# Fitting a nanobody to CutA

The surface this nanobody covers is made of two helical stretches, an adjoining loop and the C-terminal tail of CutA, a divalent-cation tolerance protein from Parasphingorhabdus. All structures and outcomes here come from computer prediction, and none is measured.

Target: MTGSLSLIYSTFGSEEEARDVAKTLLLEKLIACANHFPAILSQYEYQGKFHEDREFPVLFKTAPELVKPAGERLLGLHSFDTPAVLHWQVEASNPGYEKWLLGQLIKPPR

Starting nanobody: DVQLVESGGGLVQPGGSLRLSCAYSGSIFSIIVIDWYRQAPGKERELVAGILILLDSNADSTNYADSVKGRFTISRDSAKNTVYLQMNSLKPEDTAVYYCNARQVRDGVEYEYWGQGTQVTVSS

Computed backbone of the complex, before any changes:
């Protein structure tokens, strides 16, 4: 496996926002895929208060070289003051999937 | 549409430096990719360096051909909508016409634009 992929994880306050953000990133070719998950319970402290909220997680799939611009675009689209935008690099076990994914993204001409 | 204006080419001695500029204007979406290509006589056009620019952000993504790493630097001035290629330690092998290329994507459609090129000659 010579190529690598990257995952980006974020959560949203509504399904509608999650879908709109994912669509924008897809149509800009910054990501190739977005997996939407059922709502989760998020527990955290913020500004000295304990919170429990429903949030809608999304796993975005892209190339390592697009992680920074995709992450920045996601931050700009996100409605939260301090959204989670986390990423990590992964290896694809399926070369056909890897090729398809990379083929969906904005690239320099050859 | 996007317009590209290259400048900064010329004649320089080996070991010298030049800075190329690519000014881009027109209908700019949220993301624009600016690449420098070069083509030497009798050779295929090759990628030299590229920068992906997200408007209203400083999170640029840059890349370089192996033959220019450590010698060339791509950068931008967002206030002037201009991308620069700083070329240091120039060699005769760097002699070529240098082209600026722009690409943007809207609604899943990719648009591509080329400048007319600027000549760089490295000779004693």
């Amino acid at each position: 496996m010579t190529g690598s992929l990257s995952l980006i994880y974020s959560t949203f306050g509504s399904e509608e926002e999650a879908r709109d953000v994912a669509k924008t990133l897809l149509l800009e070719k910054l990501i190739a895929c977005a997996n939407h998950f059922p709502a989760i319970l998020s527990q955290y402290e913020y500004q000295g208060k304990f919170h429990e909220d429903r949030e809608f997680p999304v796993l975005f799939k892209t190339a390592p070289e697009l992680v920074k611009p995709a992450g920045e675009r996601l931050l700009g689209l996100h409605s939260f003051d301090t959204p989670a935008v986390l990423h990590w690099q992964v290896e694809a076990s399926n070369p056909g999937y890897e090729k398809w994914l990379l083929g969906q993204l904005i690239k320099p001409p050859r | 549409d996007v317009q590209l204006v290259e400048s900064g080419g010329g004649l320089v001695q080996p070991g010298g430096s030049l800075r190329l500029s690519c000014a881009y204007s027109g209908s700019i979406f949220s993301i624009i990719v600016i690449d420098w290509y070069r083509q030497a006589p009798g050779k295929e056009r090759e990628l030299v360096a590229g920068i992906l620019i997200l408007l209203d952000s400083n999170a640029d993504s840059t890349n370089y051909a192996d033959s220019v790493k450590g010698r060339f630097t791509i950068s931008r001035d967002s206030a002037k909508n201009t991308v620069y290629l700083q070329m240091n330690s120039l060699k005769p092998e760097d002699t070529a016409v240098y082209y600026c290329n722009a690409r943007q994507v809207r609604d899943g459609v990719e648009y591509e634009y080329w400048g007319q090129g600027t000549q760089v000659t490295v000779s004693s």

Residues are numbered sequentially along each chain, without an antibody numbering scheme. Every edit is to the binder, and each candidate is built from and compared with the working design, the best so far.

## Candidate 1

Q: What happens with Leu52 to Arg in CDR2 and Asp107 to Asn in CDR3?

A: The candidate comes out far behind in the prediction. Leu52 rests on target Pro69, while Asp107 only grazes target Leu27. A charge may suit the nonpolar proline poorly, but the edited binder cannot be placed reliably, so the cause stays open.

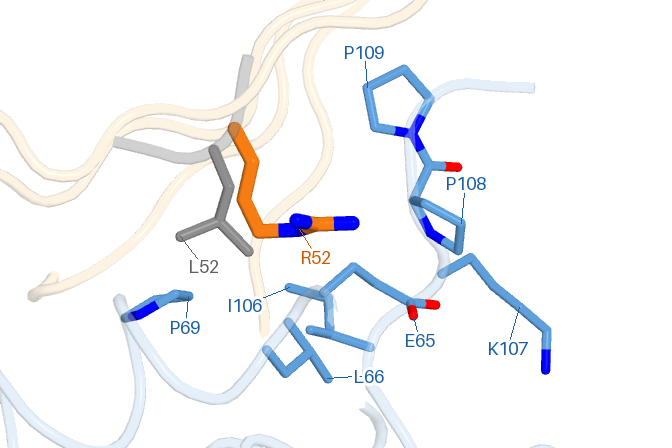
Leu52 to Arg near target Leu66, Pro69 and Ile106, with the old side chain gray, the new one orange and target residues blue. The close-ups each come from a single predicted structure, whose polar contacts are dashed; a bond that most other predictions lack is treated as absent in the text.

## Candidate 2

Q: How do Val33 to Ile in CDR1 and Leu52 to Phe fare?

A: They come out far ahead in the prediction, and both enter the working design. Position 33 stays against target Ile106. Phe52 keeps target Pro69 and adds Leu30 and Ile106, plausibly filling a hydrophobic patch. Binder Tyr37 and Leu47 also engage the target's tail, although Ser30 loses its hydrogen bond to target Glu28.

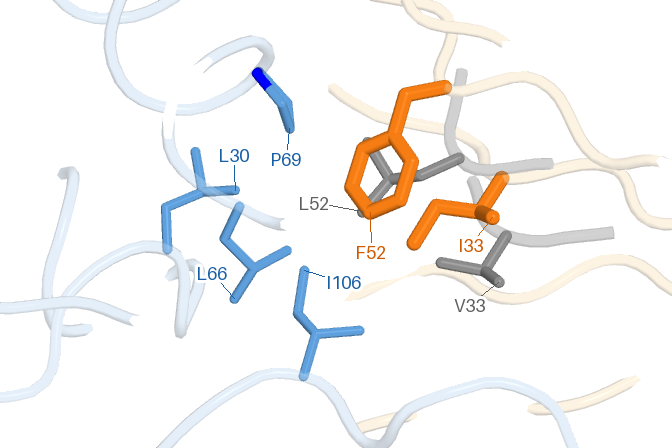
Leu52 to Phe and Val33 to Ile, with target Leu30, Leu66, Pro69 and Ile106.

## Candidate 3

Q: What about Ser30 to Tyr in CDR1 with Val105 to Tyr in CDR3?

A: The prediction puts this pair far behind. Ser30's hydrogen bond to target Arg73 gives way to simple packing. Tyr105 touches the same target residues as valine, Glu28, Lys29 and Ile106, so its bulk brings no new partners.

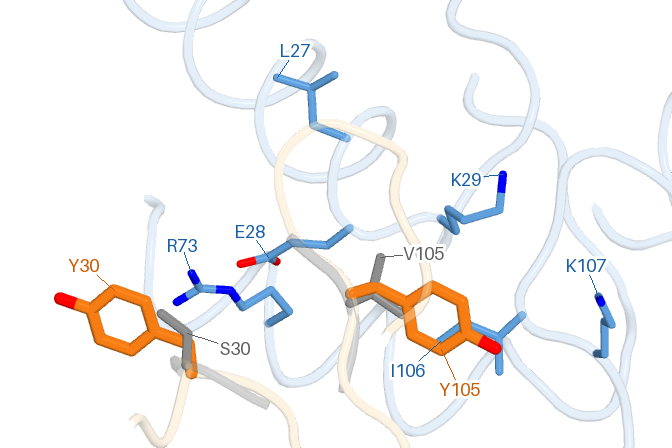
Val105 to Tyr and Ser30 to Tyr, with target Glu28, Lys29, Arg73 and Ile106.

## Candidate 4

Q: What follows from Gly108 to Thr and Glu110 to Tyr, both in CDR3?

A: This candidate lands far behind, with no dependable predicted placement. In the working design, Gly108 hydrogen-bonds backbone to backbone with target Leu27, and Glu110 contacts target Ile106 and the Lys107 backbone. Threonine might restrict the loop's shape, though either edit could be responsible.

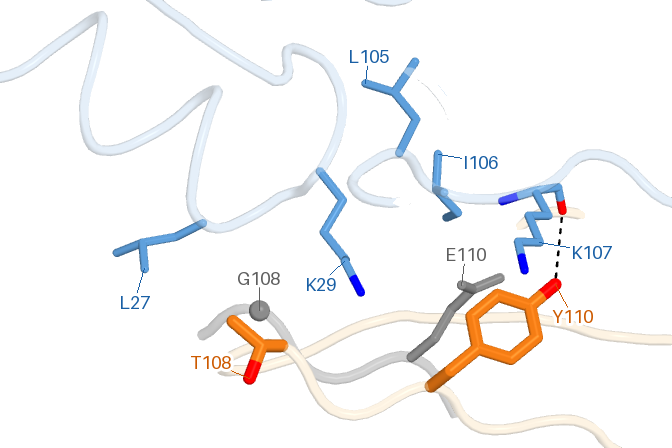
Glu110 to Tyr and Gly108 to Thr, with target Leu27, Ile106 and Lys107.

## Candidate 5

Q: What does Arg103 to Ile do in CDR3?

A: It comes out behind in the prediction. Isoleucine packs against target Ile106, but its side chain cannot replace arginine's hydrogen bond to the target Lys107 backbone. Binder Tyr37 also loses its bond to the target Arg110 backbone, so the tail seems less well held.

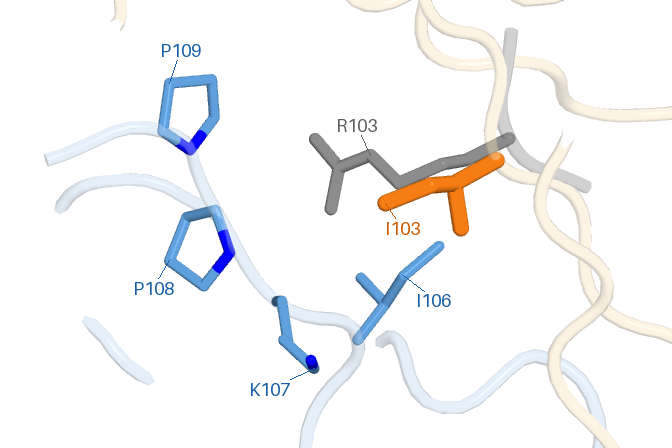
Arg103 to Ile, with target Ile106 through Pro109.

## Candidate 6

Q: How does the binder respond to Arg103 to Gln and Glu110 to Gln?

A: It falls far behind in the prediction. Both glutamines still hydrogen-bond to the target Lys107 backbone, so that bond does not explain the result. The removed charges may matter, as may the contacts lost between binder Tyr37 and target Arg110 and between binder Phe52 and target Ile106.

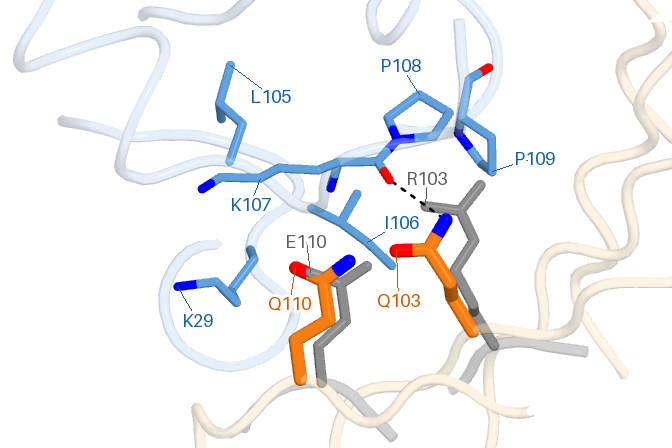
Glu110 to Gln and Arg103 to Gln, with target Lys29, Ile106 and Lys107.

## Candidate 7

Q: Where do Leu54 to Gly and Ala59 to His leave CDR2?

A: The pair finishes behind in the prediction. His59 adds a hydrogen bond to target Glu72 and reaches Leu75 and Gly76, but glycine gives up Leu54's packing on target Glu72 and Arg73. Binder Phe52 and Val105 both leave target Ile106, suggesting a costly shift in pose.

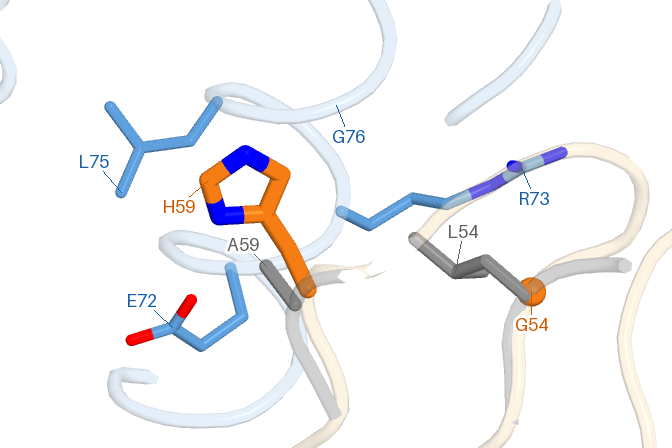
Ala59 to His and Leu54 to Gly, with target Glu72, Arg73, Leu75 and Gly76 and the old binder laid onto the new pose.

## Candidate 8

Q: What is the effect of Ser30 to Gly?

A: The prediction places it behind. Glycine has no hydroxyl for the hydrogen bond to target Arg73 and only brushes that residue, while binder Phe52 slips off target Ile106. The small polar side chain appears useful here.

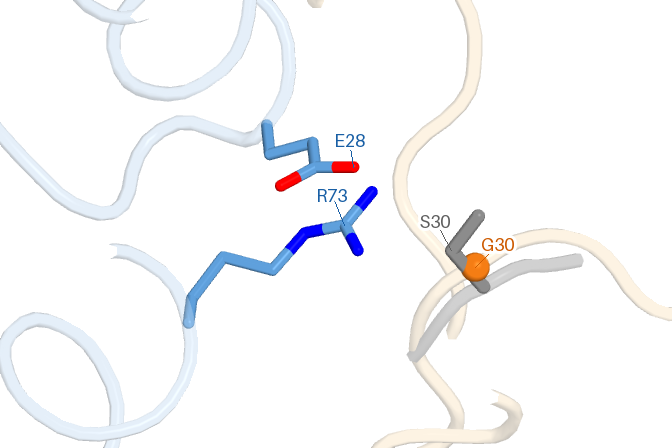
Ser30 to Gly, with target Glu28 and Arg73.

## Candidate 9

Q: And Ser30 to Gly together with Ser57 to Ile in CDR2?

A: Together they come out far behind in the prediction. Gly30 makes no lasting contact. Ile57 trades serine's faint touch on target Glu72 for packing on Gly76, and binder Ala59 loses target Glu72. Since Gly30 alone costs less, Ile57 probably adds to the loss.

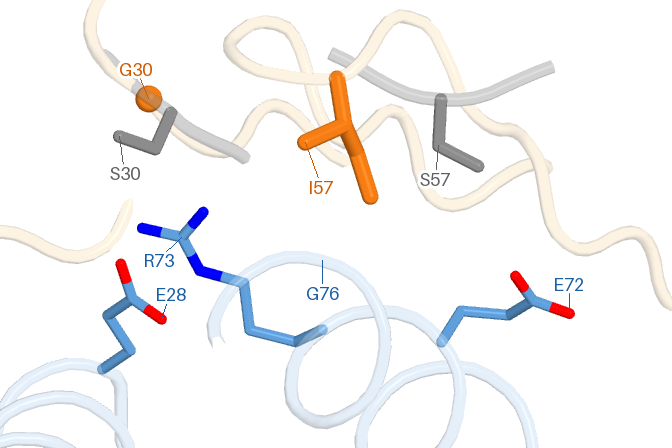
Ser57 to Ile and Ser30 to Gly, with target Glu28, Glu72, Arg73 and Gly76.

## Candidate 10

Q: How does Val105 to His compare?

A: It trails far behind in the prediction. Histidine keeps target Lys29 and Ile106 but loses Glu28. Taken with the tyrosine candidate, this suggests that a compact aliphatic side chain fits here better than a ring.

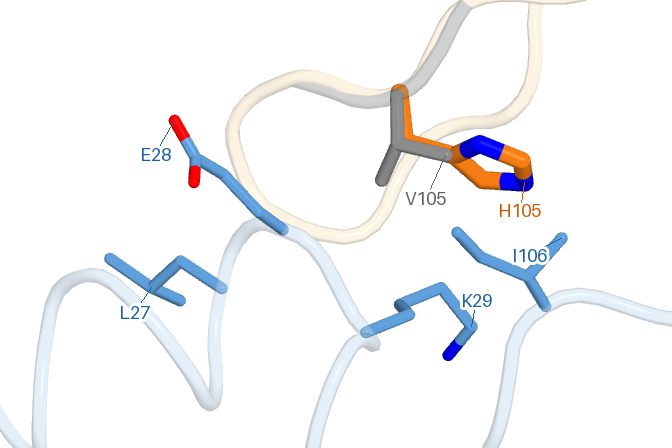
Val105 to His, with target Glu28, Lys29 and Ile106.

## Candidate 11

Q: What comes of Ile33 to Val with Glu110 to Ser?

A: The predicted result is far behind. Val33 still meets target Ile106, but serine seems too short to keep glutamate's contacts with target Ile106 and Lys107. Binder Tyr37, Leu47 and Arg103 also lose their tail contacts, despite a new salt bridge from binder Asp35 to target Lys107.

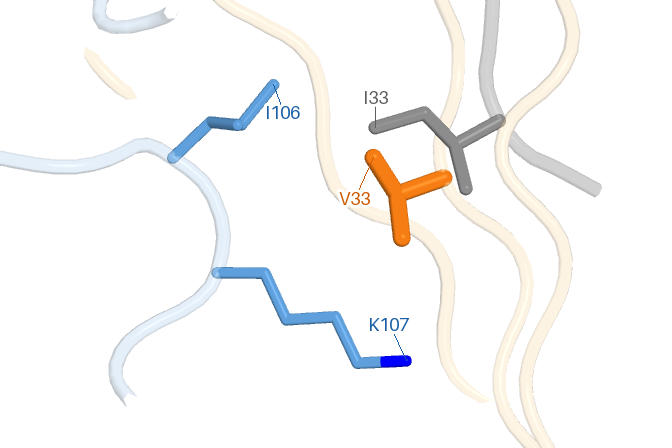
Ile33 to Val, with target Ile106 and Lys107.

## Candidate 12

Q: What do Leu54 to Val and Ala59 to Val bring?

A: This candidate comes out ahead in the prediction and becomes the working design. Val54 keeps target Glu72 and Arg73 and adds Pro69, while Val59 stays on Glu72. Binder Ser57 now hydrogen-bonds to target Glu72, and the binder Asp60 backbone to target Lys68. The two valines may jointly seat CDR2 better on the helix.

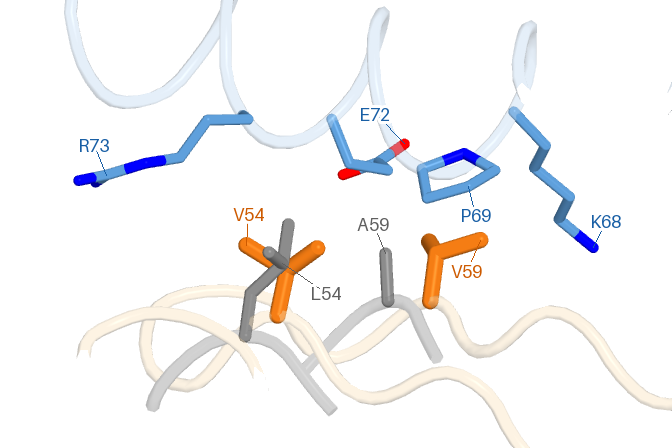
Leu54 to Val and Ala59 to Val, with target Lys68, Pro69, Glu72 and Arg73.

## Candidate 13

Q: What happens with Asp35 to Ser in CDR1 and Val54 to His?

A: They drop far behind in the prediction. Position 35 skims target Pro109 either way. Of valine's three partners, His54 keeps only target Arg73, and binder Ser57 loses its bond to target Glu72. The ring may sit poorly on the helix, though Ser35 could contribute.

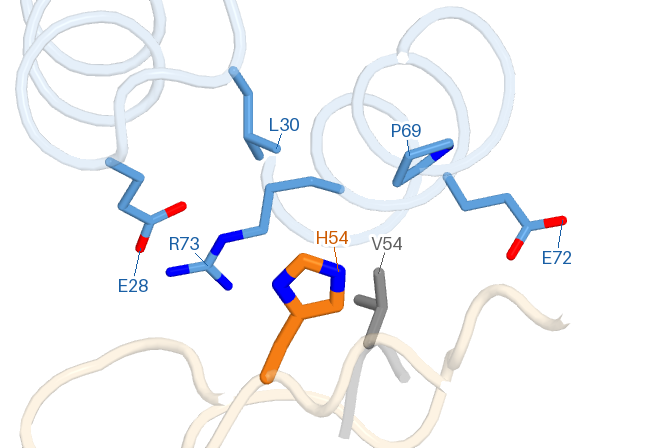
Val54 to His, with target Pro69, Glu72 and Arg73.

## Candidate 14

Q: How do Phe52 to Leu and Val54 to Leu work together?

A: In the prediction they come out behind. Leu54 preserves valine's contacts. Phe52 by now touches target Leu30, Leu66, Pro69 and Ile106, whereas Leu52 reaches only Pro69, making position 52 the likelier cause.

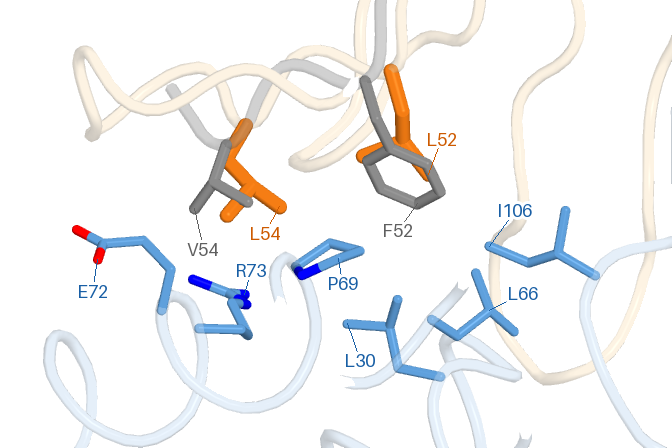
Val54 to Leu and Phe52 to Leu, with target Leu30, Leu66, Pro69, Glu72, Arg73 and Ile106.

## Candidate 15

Q: What about Arg103 to Asp with Asp107 to Ala?

A: The pair ends up far behind in the prediction. Position 107 remains marginal to target Leu27. Asp103 forms a salt bridge with target Lys107, but both position 103 and binder Glu110 lose their bonds to that lysine's backbone. Those bonds may be worth more than the charge pairing.

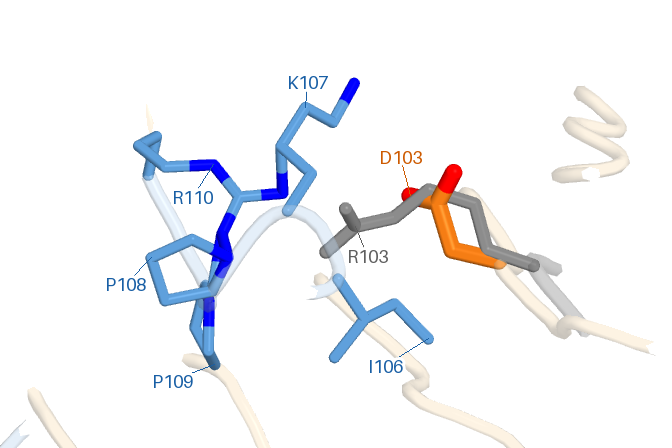
Arg103 to Asp, with target Ile106 through Arg110.

## Candidate 16

Q: How do Arg103 to Met and Glu110 to Asp turn out?

A: They sit behind in the prediction. Met103 leans on target Ile106, and Asp110 forms a salt bridge with target Lys29. Both abandon the target Lys107 backbone, and the new contacts apparently do not compensate.

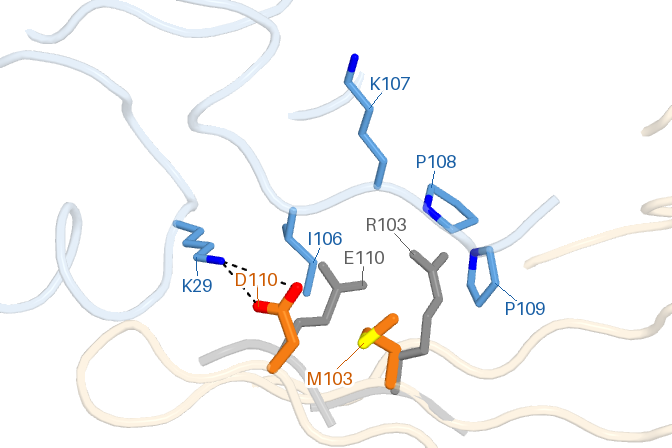
Arg103 to Met and Glu110 to Asp, with target Lys29, Ile106 and Lys107.

## Candidate 17

Q: What does Phe52 to Leu do alone?

A: It comes out behind in the prediction. Leucine holds target Pro69 but loses Leu30, Leu66 and Ile106. This isolates position 52 and supports the idea that the broad aromatic ring bridges the hydrophobic patch.

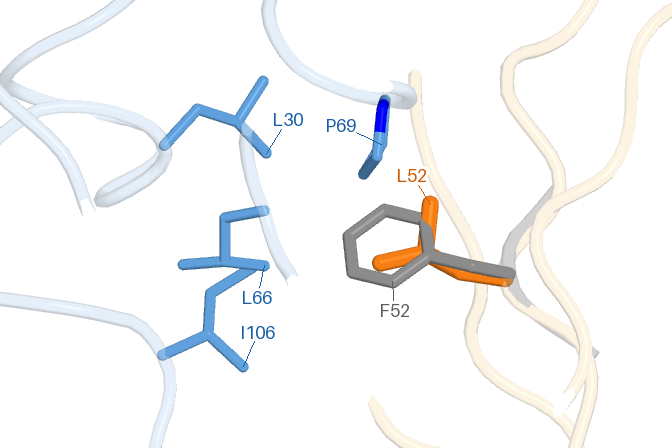
Phe52 to Leu, with target Leu30, Leu66, Pro69 and Ile106.

## Candidate 18

Q: What is the result of Asp35 to Leu?

A: The prediction leaves it far behind. Leucine packs on target Pro109, which aspartate hardly touches. However, binder Glu110 trades the target Lys107 backbone for a salt bridge with Lys29, and binder Phe52 loses target Ile106. Asp35 may support the surrounding arrangement indirectly.

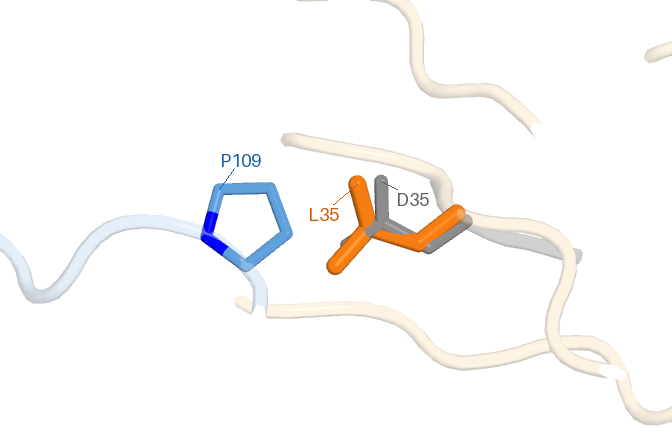
Asp35 to Leu, with target Pro109.

## Candidate 19

Q: How does Ile31 to Tyr fare in CDR1?

A: It comes out ahead in the prediction and is kept. Tyrosine retains target Leu30, reaches Ile106 and hydrogen-bonds to the Glu28 backbone, plausibly because it combines a large ring with a polar tip. Binder Phe52 gives up target Ile106, and binder Ser30 moves its hydrogen bond from target Arg73 to Glu28.

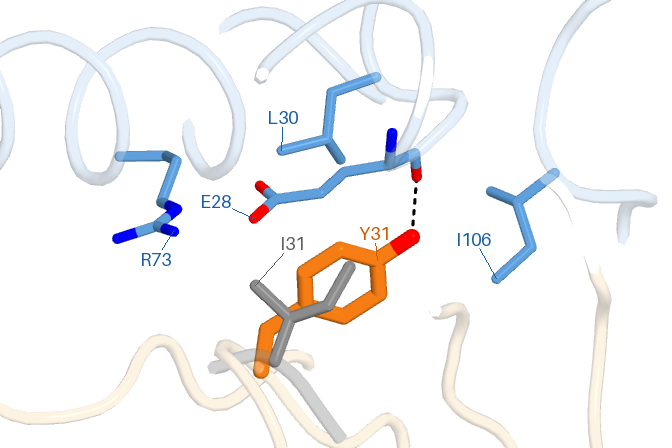
Ile31 to Tyr, with target Glu28, Leu30, Arg73 and Ile106.

## What the predictions favor

Candidate 19 is the overall best, far ahead of the start and with a confidently predicted interface. It carries Ile31 to Tyr, Val33 to Ile, Leu52 to Phe, Leu54 to Val and Ala59 to Val.

Final nanobody: DVQLVESGGGLVQPGGSLRLSCAYSGSIFSYIIIDWYRQAPGKERELVAGIFIVLDSNVDSTNYADSVKGRFTISRDSAKNTVYLQMNSLKPEDTAVYYCNARQVRDGVEYEYWGQGTQVTVSS

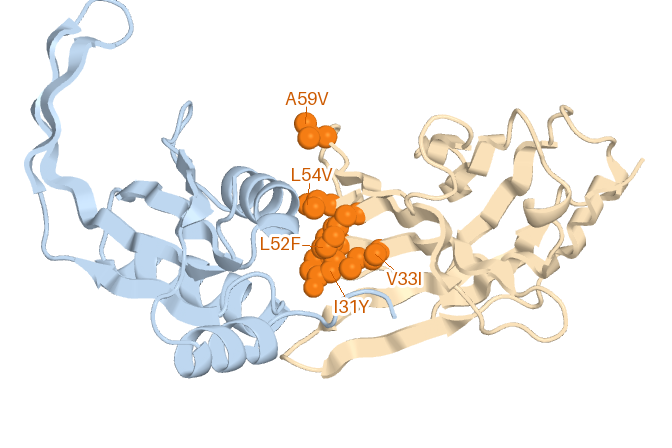
The final complex, with the target pale blue, the binder pale orange and side chains that differ from the start as orange spheres.

The predictions favor aromatic side chains at binder positions 31 and 52, covering target Leu30, Leu66, Pro69 and Ile106, with Ile33 and the compact Val105 also against Ile106. Along the helix bearing target Glu72 and Arg73, they favor valines at binder positions 54 and 59, supported as a pair, and small polar serines at 30 and 57.

The target's exposed backbone appears to want hydrogen-bond partners: binder Arg103 and Glu110 for Lys107, Tyr37 for Arg110, Tyr31 for Glu28 and Gly108 for Leu27. The predictions argue against rings at binder position 105, glycine at 30, leucine at 35 or 52, and trading the bonds to the target Lys107 backbone for extra packing or a salt bridge.